A protein surface that mixes greasy side chains with charged ones poses a double problem: a binder must cover the first kind without stranding the second away from water. Our target, an anti-anti-sigma factor from an Acidobacteriota bacterium, has such a surface. Its helices present I61, A62, M86, I89, M90 and L92, with K28, D53, R91 and K94 nearby. All structures and binding effects here are model predictions, and experiments might show otherwise.

Target sequence: MIEKQIADGVITLTVKQDVVATAGVQLKSELMAIIVDDYDQYILDFDQVNSIDSSGVGVLIAAQNDLGRRGNKLKVTNVSAPIHKMFRIMRLDKHFDIEPK

Starting design, a 69-residue minibinder: SGELMKKLRKILRKAKKIGSDEAVSLAEYLIDEYANSDDDEEMKQLVSKIATDLEKLIKILEEADDDDD

The binder engages mainly through helices 2 and 3, and this design is our first lead.

Round 1 combines S25N, Y29N, D40E and L57Y, and predicted affinity falls sharply. The variant has no reliable placement on the target. In the current lead, binder Y29 rests against target I61, M90, L92 and H95 and hydrogen-bonds to the backbone of residues 90 to 92. Asparagine is probably too short for that job, though the other mutations may contribute.

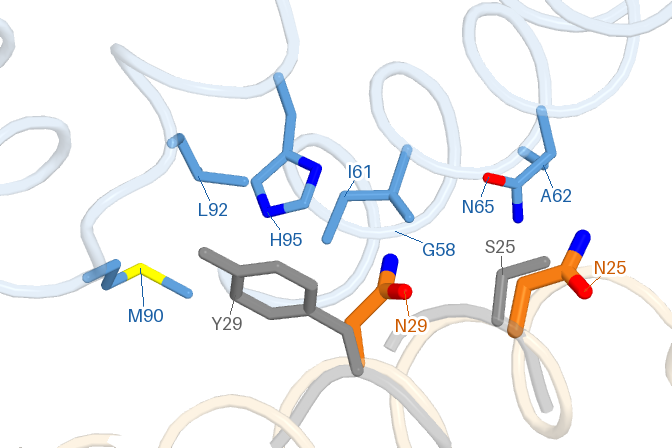
Y29N and S25N laid onto the earlier pose near target I61, A62 and M90, with old side chains gray, new ones orange and target residues blue. Only one of the repeated predictions is pictured each time, with dashes for its possible hydrogen bonds; the text follows the consensus of the predictions, so the two can differ.

Round 2 makes S25A and L46M, and as a result predicted affinity rises. Binder position 25 still touches target I61 and A62, and position 46 still touches M86, I89 and M90. Alanine may help by removing a hydroxyl from a nonpolar spot, and flexible methionine may fit more snugly. Both are carried forward, with the credit undivided.

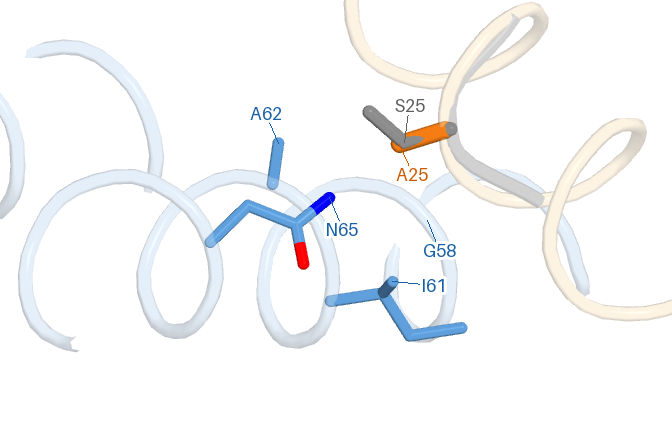
S25A beside target G58, I61 and A62.

Round 3 sets A25Y and M43L against the current lead, and the computed outcome is negative for binding. The binder's new tyrosine keeps target A62 but loses I61, suggesting that the ring does not fit where the methyl sat. Binder L43 adds target R91 to its M90 contact, and E33 pairs with target K94, but the variant is dropped.

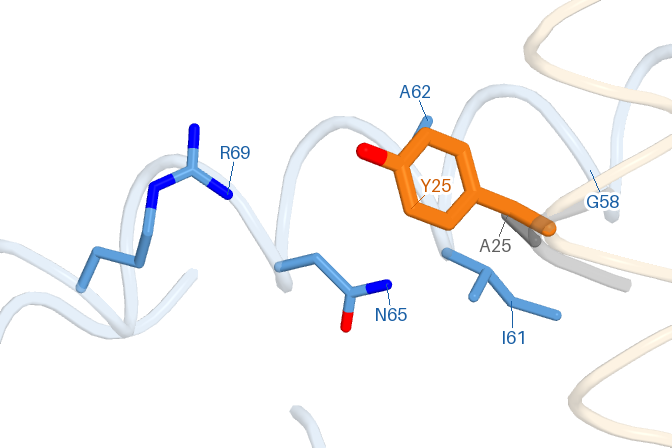
A25Y beside target I61, A62 and N65.

Round 4 introduces L26E and D53E in the binder, and its modelled hold is far looser. No dependable pose emerges. Binder L26 had leaned on target S54, which binder D53 only grazed. Burying a carboxylate in place of leucine is a plausible cost.

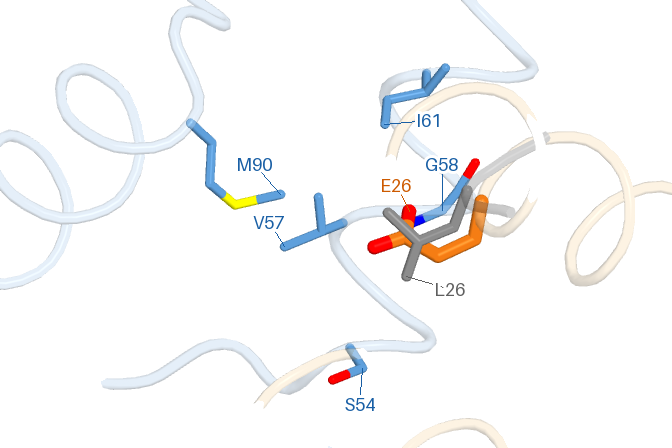
L26E laid onto the earlier pose near target S54, V57 and I61.

In round 5, swapping in A25H and D40E is expected to leave a much weaker binder. Histidine gives up target I61 and hydrogen-bonds to N65. Binder E40 keeps the salt bridge to target R91, but binder E33 loses its own. A new hydrogen bond need not repay lost packing.

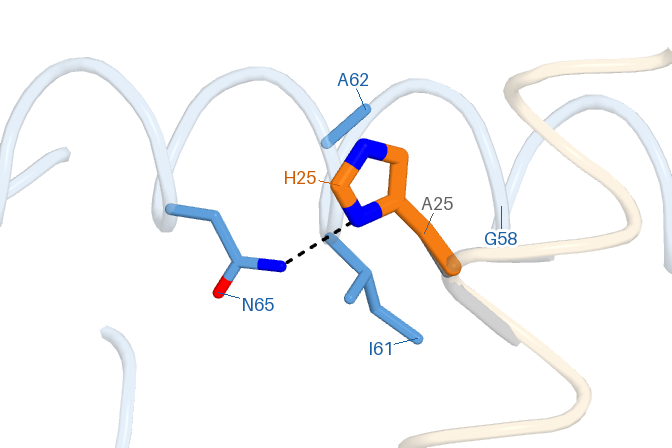
A25H beside target I61, A62 and N65.

Round 6 pairs Y29E with I50V and brings a large loss of predicted affinity. The complex cannot be placed with confidence. Both binder positions had touched target M90, so the pair probably strips its nonpolar cover while bringing a charge close.

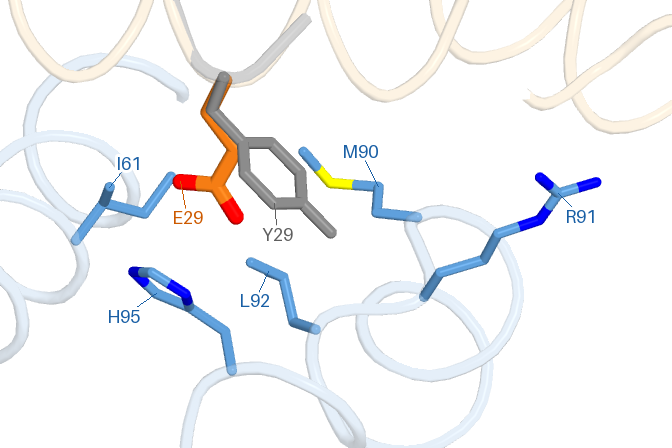
Y29E laid onto the earlier pose near target I61, M90 and L92.

Round 7 makes L30R, S37D, M46Y and L57A, and much of the predicted affinity is lost. The pose is too uncertain to read. Of these binder residues, only M46 had substantial contact, with target M86, I89 and M90. Tyrosine may crowd that patch, and arginine at 30 would put charge near M90.

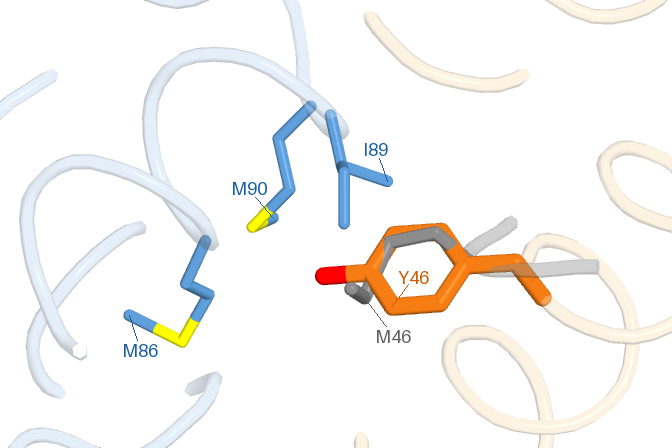
M46Y beside target M86, I89 and M90.

Round 8 tests E22W and M46W, with a strongly negative computed outcome. Binder W22 spreads over target K28, S55, G58 and V59 but cannot make glutamate's salt bridge with K28. Binder W46 keeps target M86 and I89 but loses M90. The extra bulk seems a poor trade for either interaction.

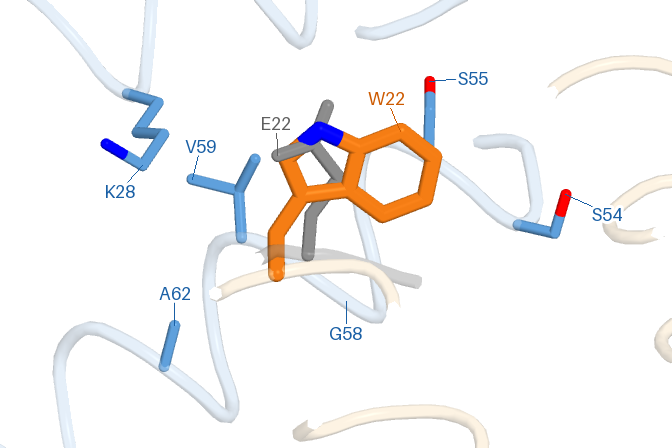
E22W beside target K28, G58 and V59.

Round 9 brings Y29S and M46Y, and the predicted grip is far looser than the current lead's. There is no trustworthy pose. Serine cannot span the target surface from I61 to H95 as tyrosine did, and a ring at binder position 46 may compound the damage.

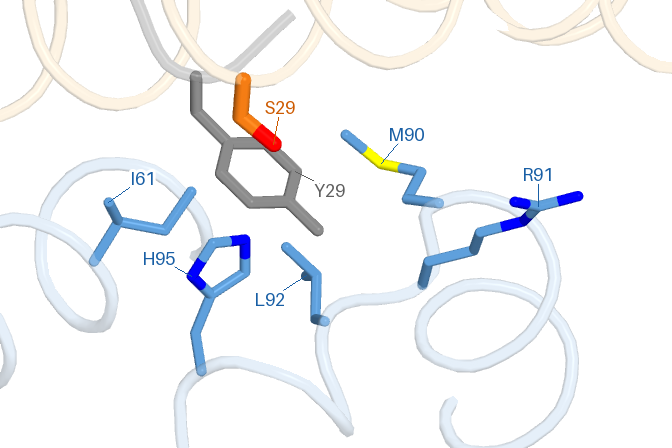
Y29S beside target I61, M90, L92 and H95.

In round 10, Y29H, N36Q, S37E and E42N give a much weaker predicted binder. None of the new residues holds a steady target contact. Binder position 29 loses all its partners, position 42 leaves target I89, and E33 parts from target R91. Histidine may be too small and polar to replace tyrosine here.

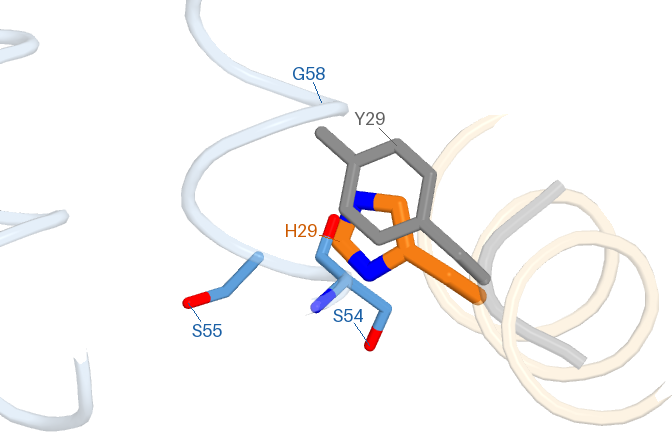
Y29H near target S54, S55 and G58, with the old binder laid onto the new pose.

Round 11 combines A25V, Y29F, D40E and E62K, and predicted affinity drops steeply. Binder F29 keeps target I61, L92 and H95 but loses M90 and, lacking a hydroxyl, the backbone hydrogen bonds. V25 and E40 retain their partners, and K62 stays off the interface. Binder D21 gains a salt bridge to target K28, while E33 loses its bridge to R91. Position 29 may need a hydrogen-bond donor as well as a ring.

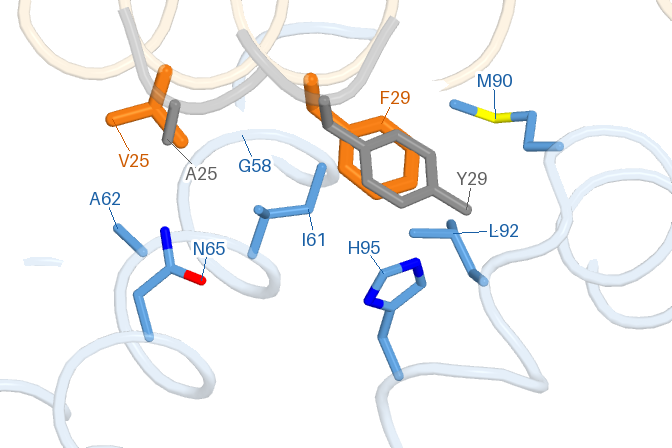
Y29F and A25V beside target I61, A62, M90 and L92.

Round 12 makes D32K and M43L, and predicted affinity is gained. Binder L43 touches target R91 as well as M90, perhaps using the arginine's nonpolar stem. Position 32 has no steady target contact before or after, so contacts cannot explain any part it plays. Both mutations join the current lead. Since M43L was also in round 3, A25Y becomes the likelier cause of that loss.

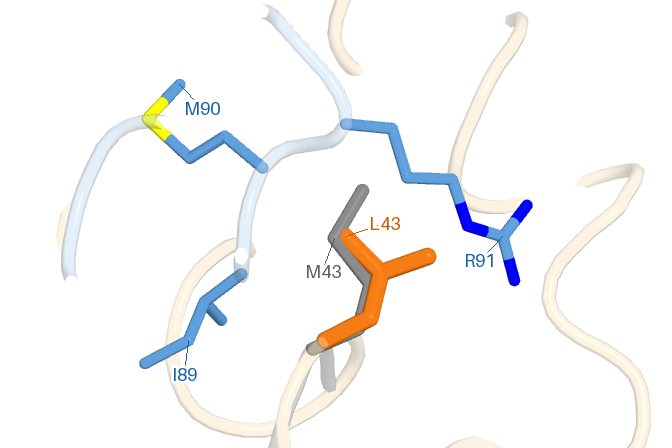
M43L beside target I89, M90 and R91.

Round 13 tries A25M, N36Q, D40Q and L57Q, and the computed effect on binding is negative. Binder M25 trades target I61 for N65. Around target R91, Q40 offers only a hydrogen bond in place of a salt bridge, and binder positions 36 and 43 lose contact. Q57 merely brushes the target, and the D53 residues of the two chains come close, where they presumably repel.

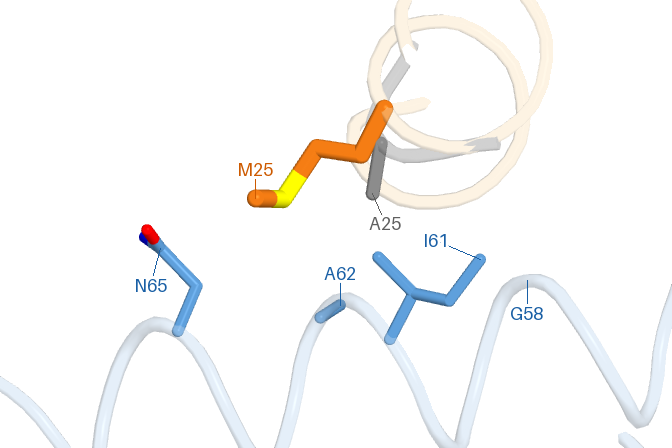
A25M beside target I61, A62 and N65.

Round 14 introduces A25S, L30A, D40G and L57K, and the modelled hold is much looser. Binder S25 keeps target I61 and A62, and K57 hydrogen-bonds to S55. However, binder positions 33, 36 and 40 all release target R91, with D39 stepping in, while positions 30 and 43 leave M90. The loss may reflect this general loosening around M90 and R91.

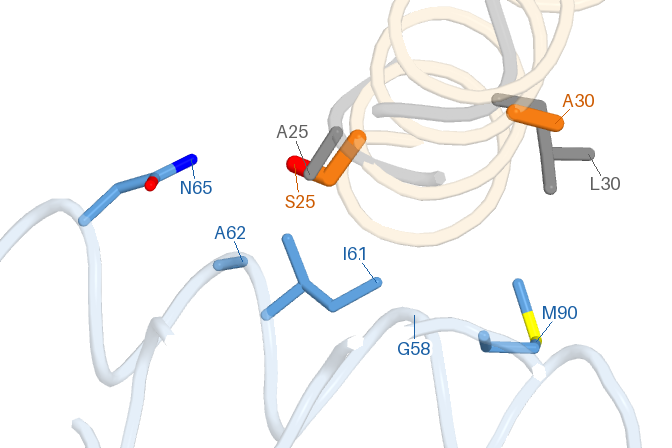
A25S and L30A beside target I61, A62 and M90.

In round 15, swapping in K17R, Y29W, E41K and L57K yields a stronger predicted binder. Binder W29 lies against target I61, R91, L92 and H95. It gives up packing on M90, but its ring NH can donate a hydrogen bond, and the one to M90's backbone survives. Binder K57 shifts from target S55 to a salt bridge with target D53. Binder E33 also pairs with target K94, and binder D53 hydrogen-bonds to S54. R17 and K41 make no steady target contact. Tryptophan and the new charge pairs plausibly help, though no mutation is isolated, and all four are kept.

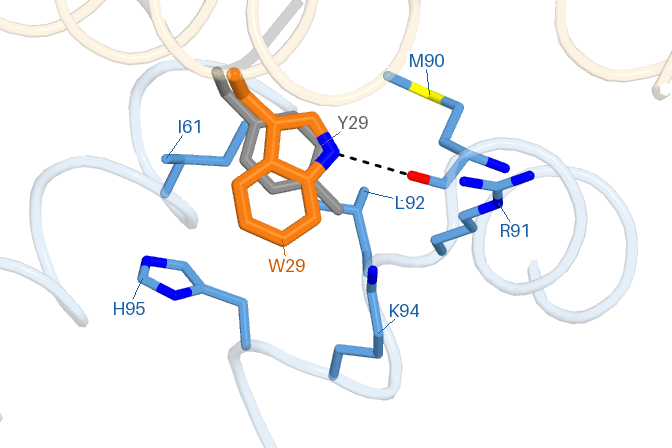
Y29W beside target I61, M90, R91, L92 and H95.

Round 16 pairs W29D with L43V, and predicted affinity falls heavily. No credible pose remains. Aspartate replaces the binder's broad ring with a small charge that cannot donate to the target backbone, and valine may fall short of target R91.

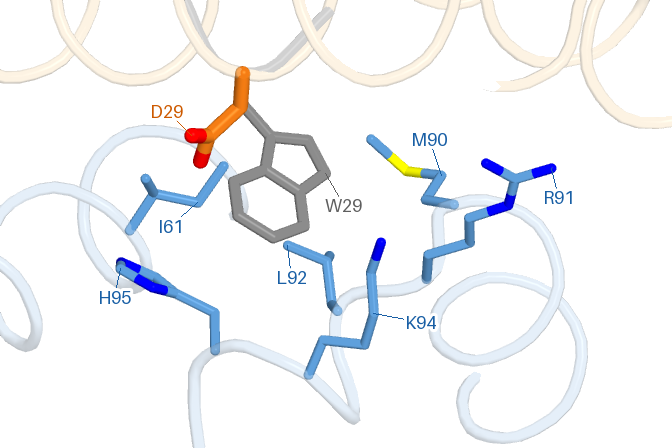
W29D laid onto the earlier pose near target I61, M90 and L92.

The best design overall is the one from round 15, carrying K17R, S25A, Y29W, D32K, E41K, M43L, L46M and L57K. It has a confidently modelled interface and is predicted to bind far better than the starting design.

Final sequence: SGELMKKLRKILRKAKRIGSDEAVALAEWLIKEYANSDDDKELKQMVSKIATDLEKKIKILEEADDDDD

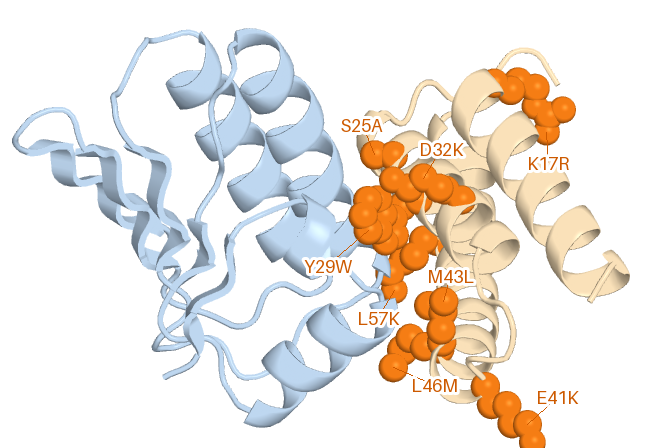
The whole final complex, with the target pale blue, the binder pale orange and side chains that differ from the start as orange spheres.

What does this target want? Every round changes several residues, so these preferences are inferences. At binder position 29, the predictions favor a large aromatic donor, tryptophan or tyrosine, that covers target I61, L92 and H95 and reaches the M90 backbone. They favor alanine at 25 against I61 and A62, and leucine at 26 against S54. Methionine at 46 and isoleucine at 50 cover the patch around target M90, with leucine at 43 beside R91.

Around this core, they favor complementary charges: binder E22 for target K28, E33 for R91 and K94, D40 for R91, and K57 for target D53, with binder D53 hydrogen-bonding to S54. They disfavor bulk at 25, rings at 46, small or acidic residues at 29, burying charge at 26, and giving up the acid at 22 or 40.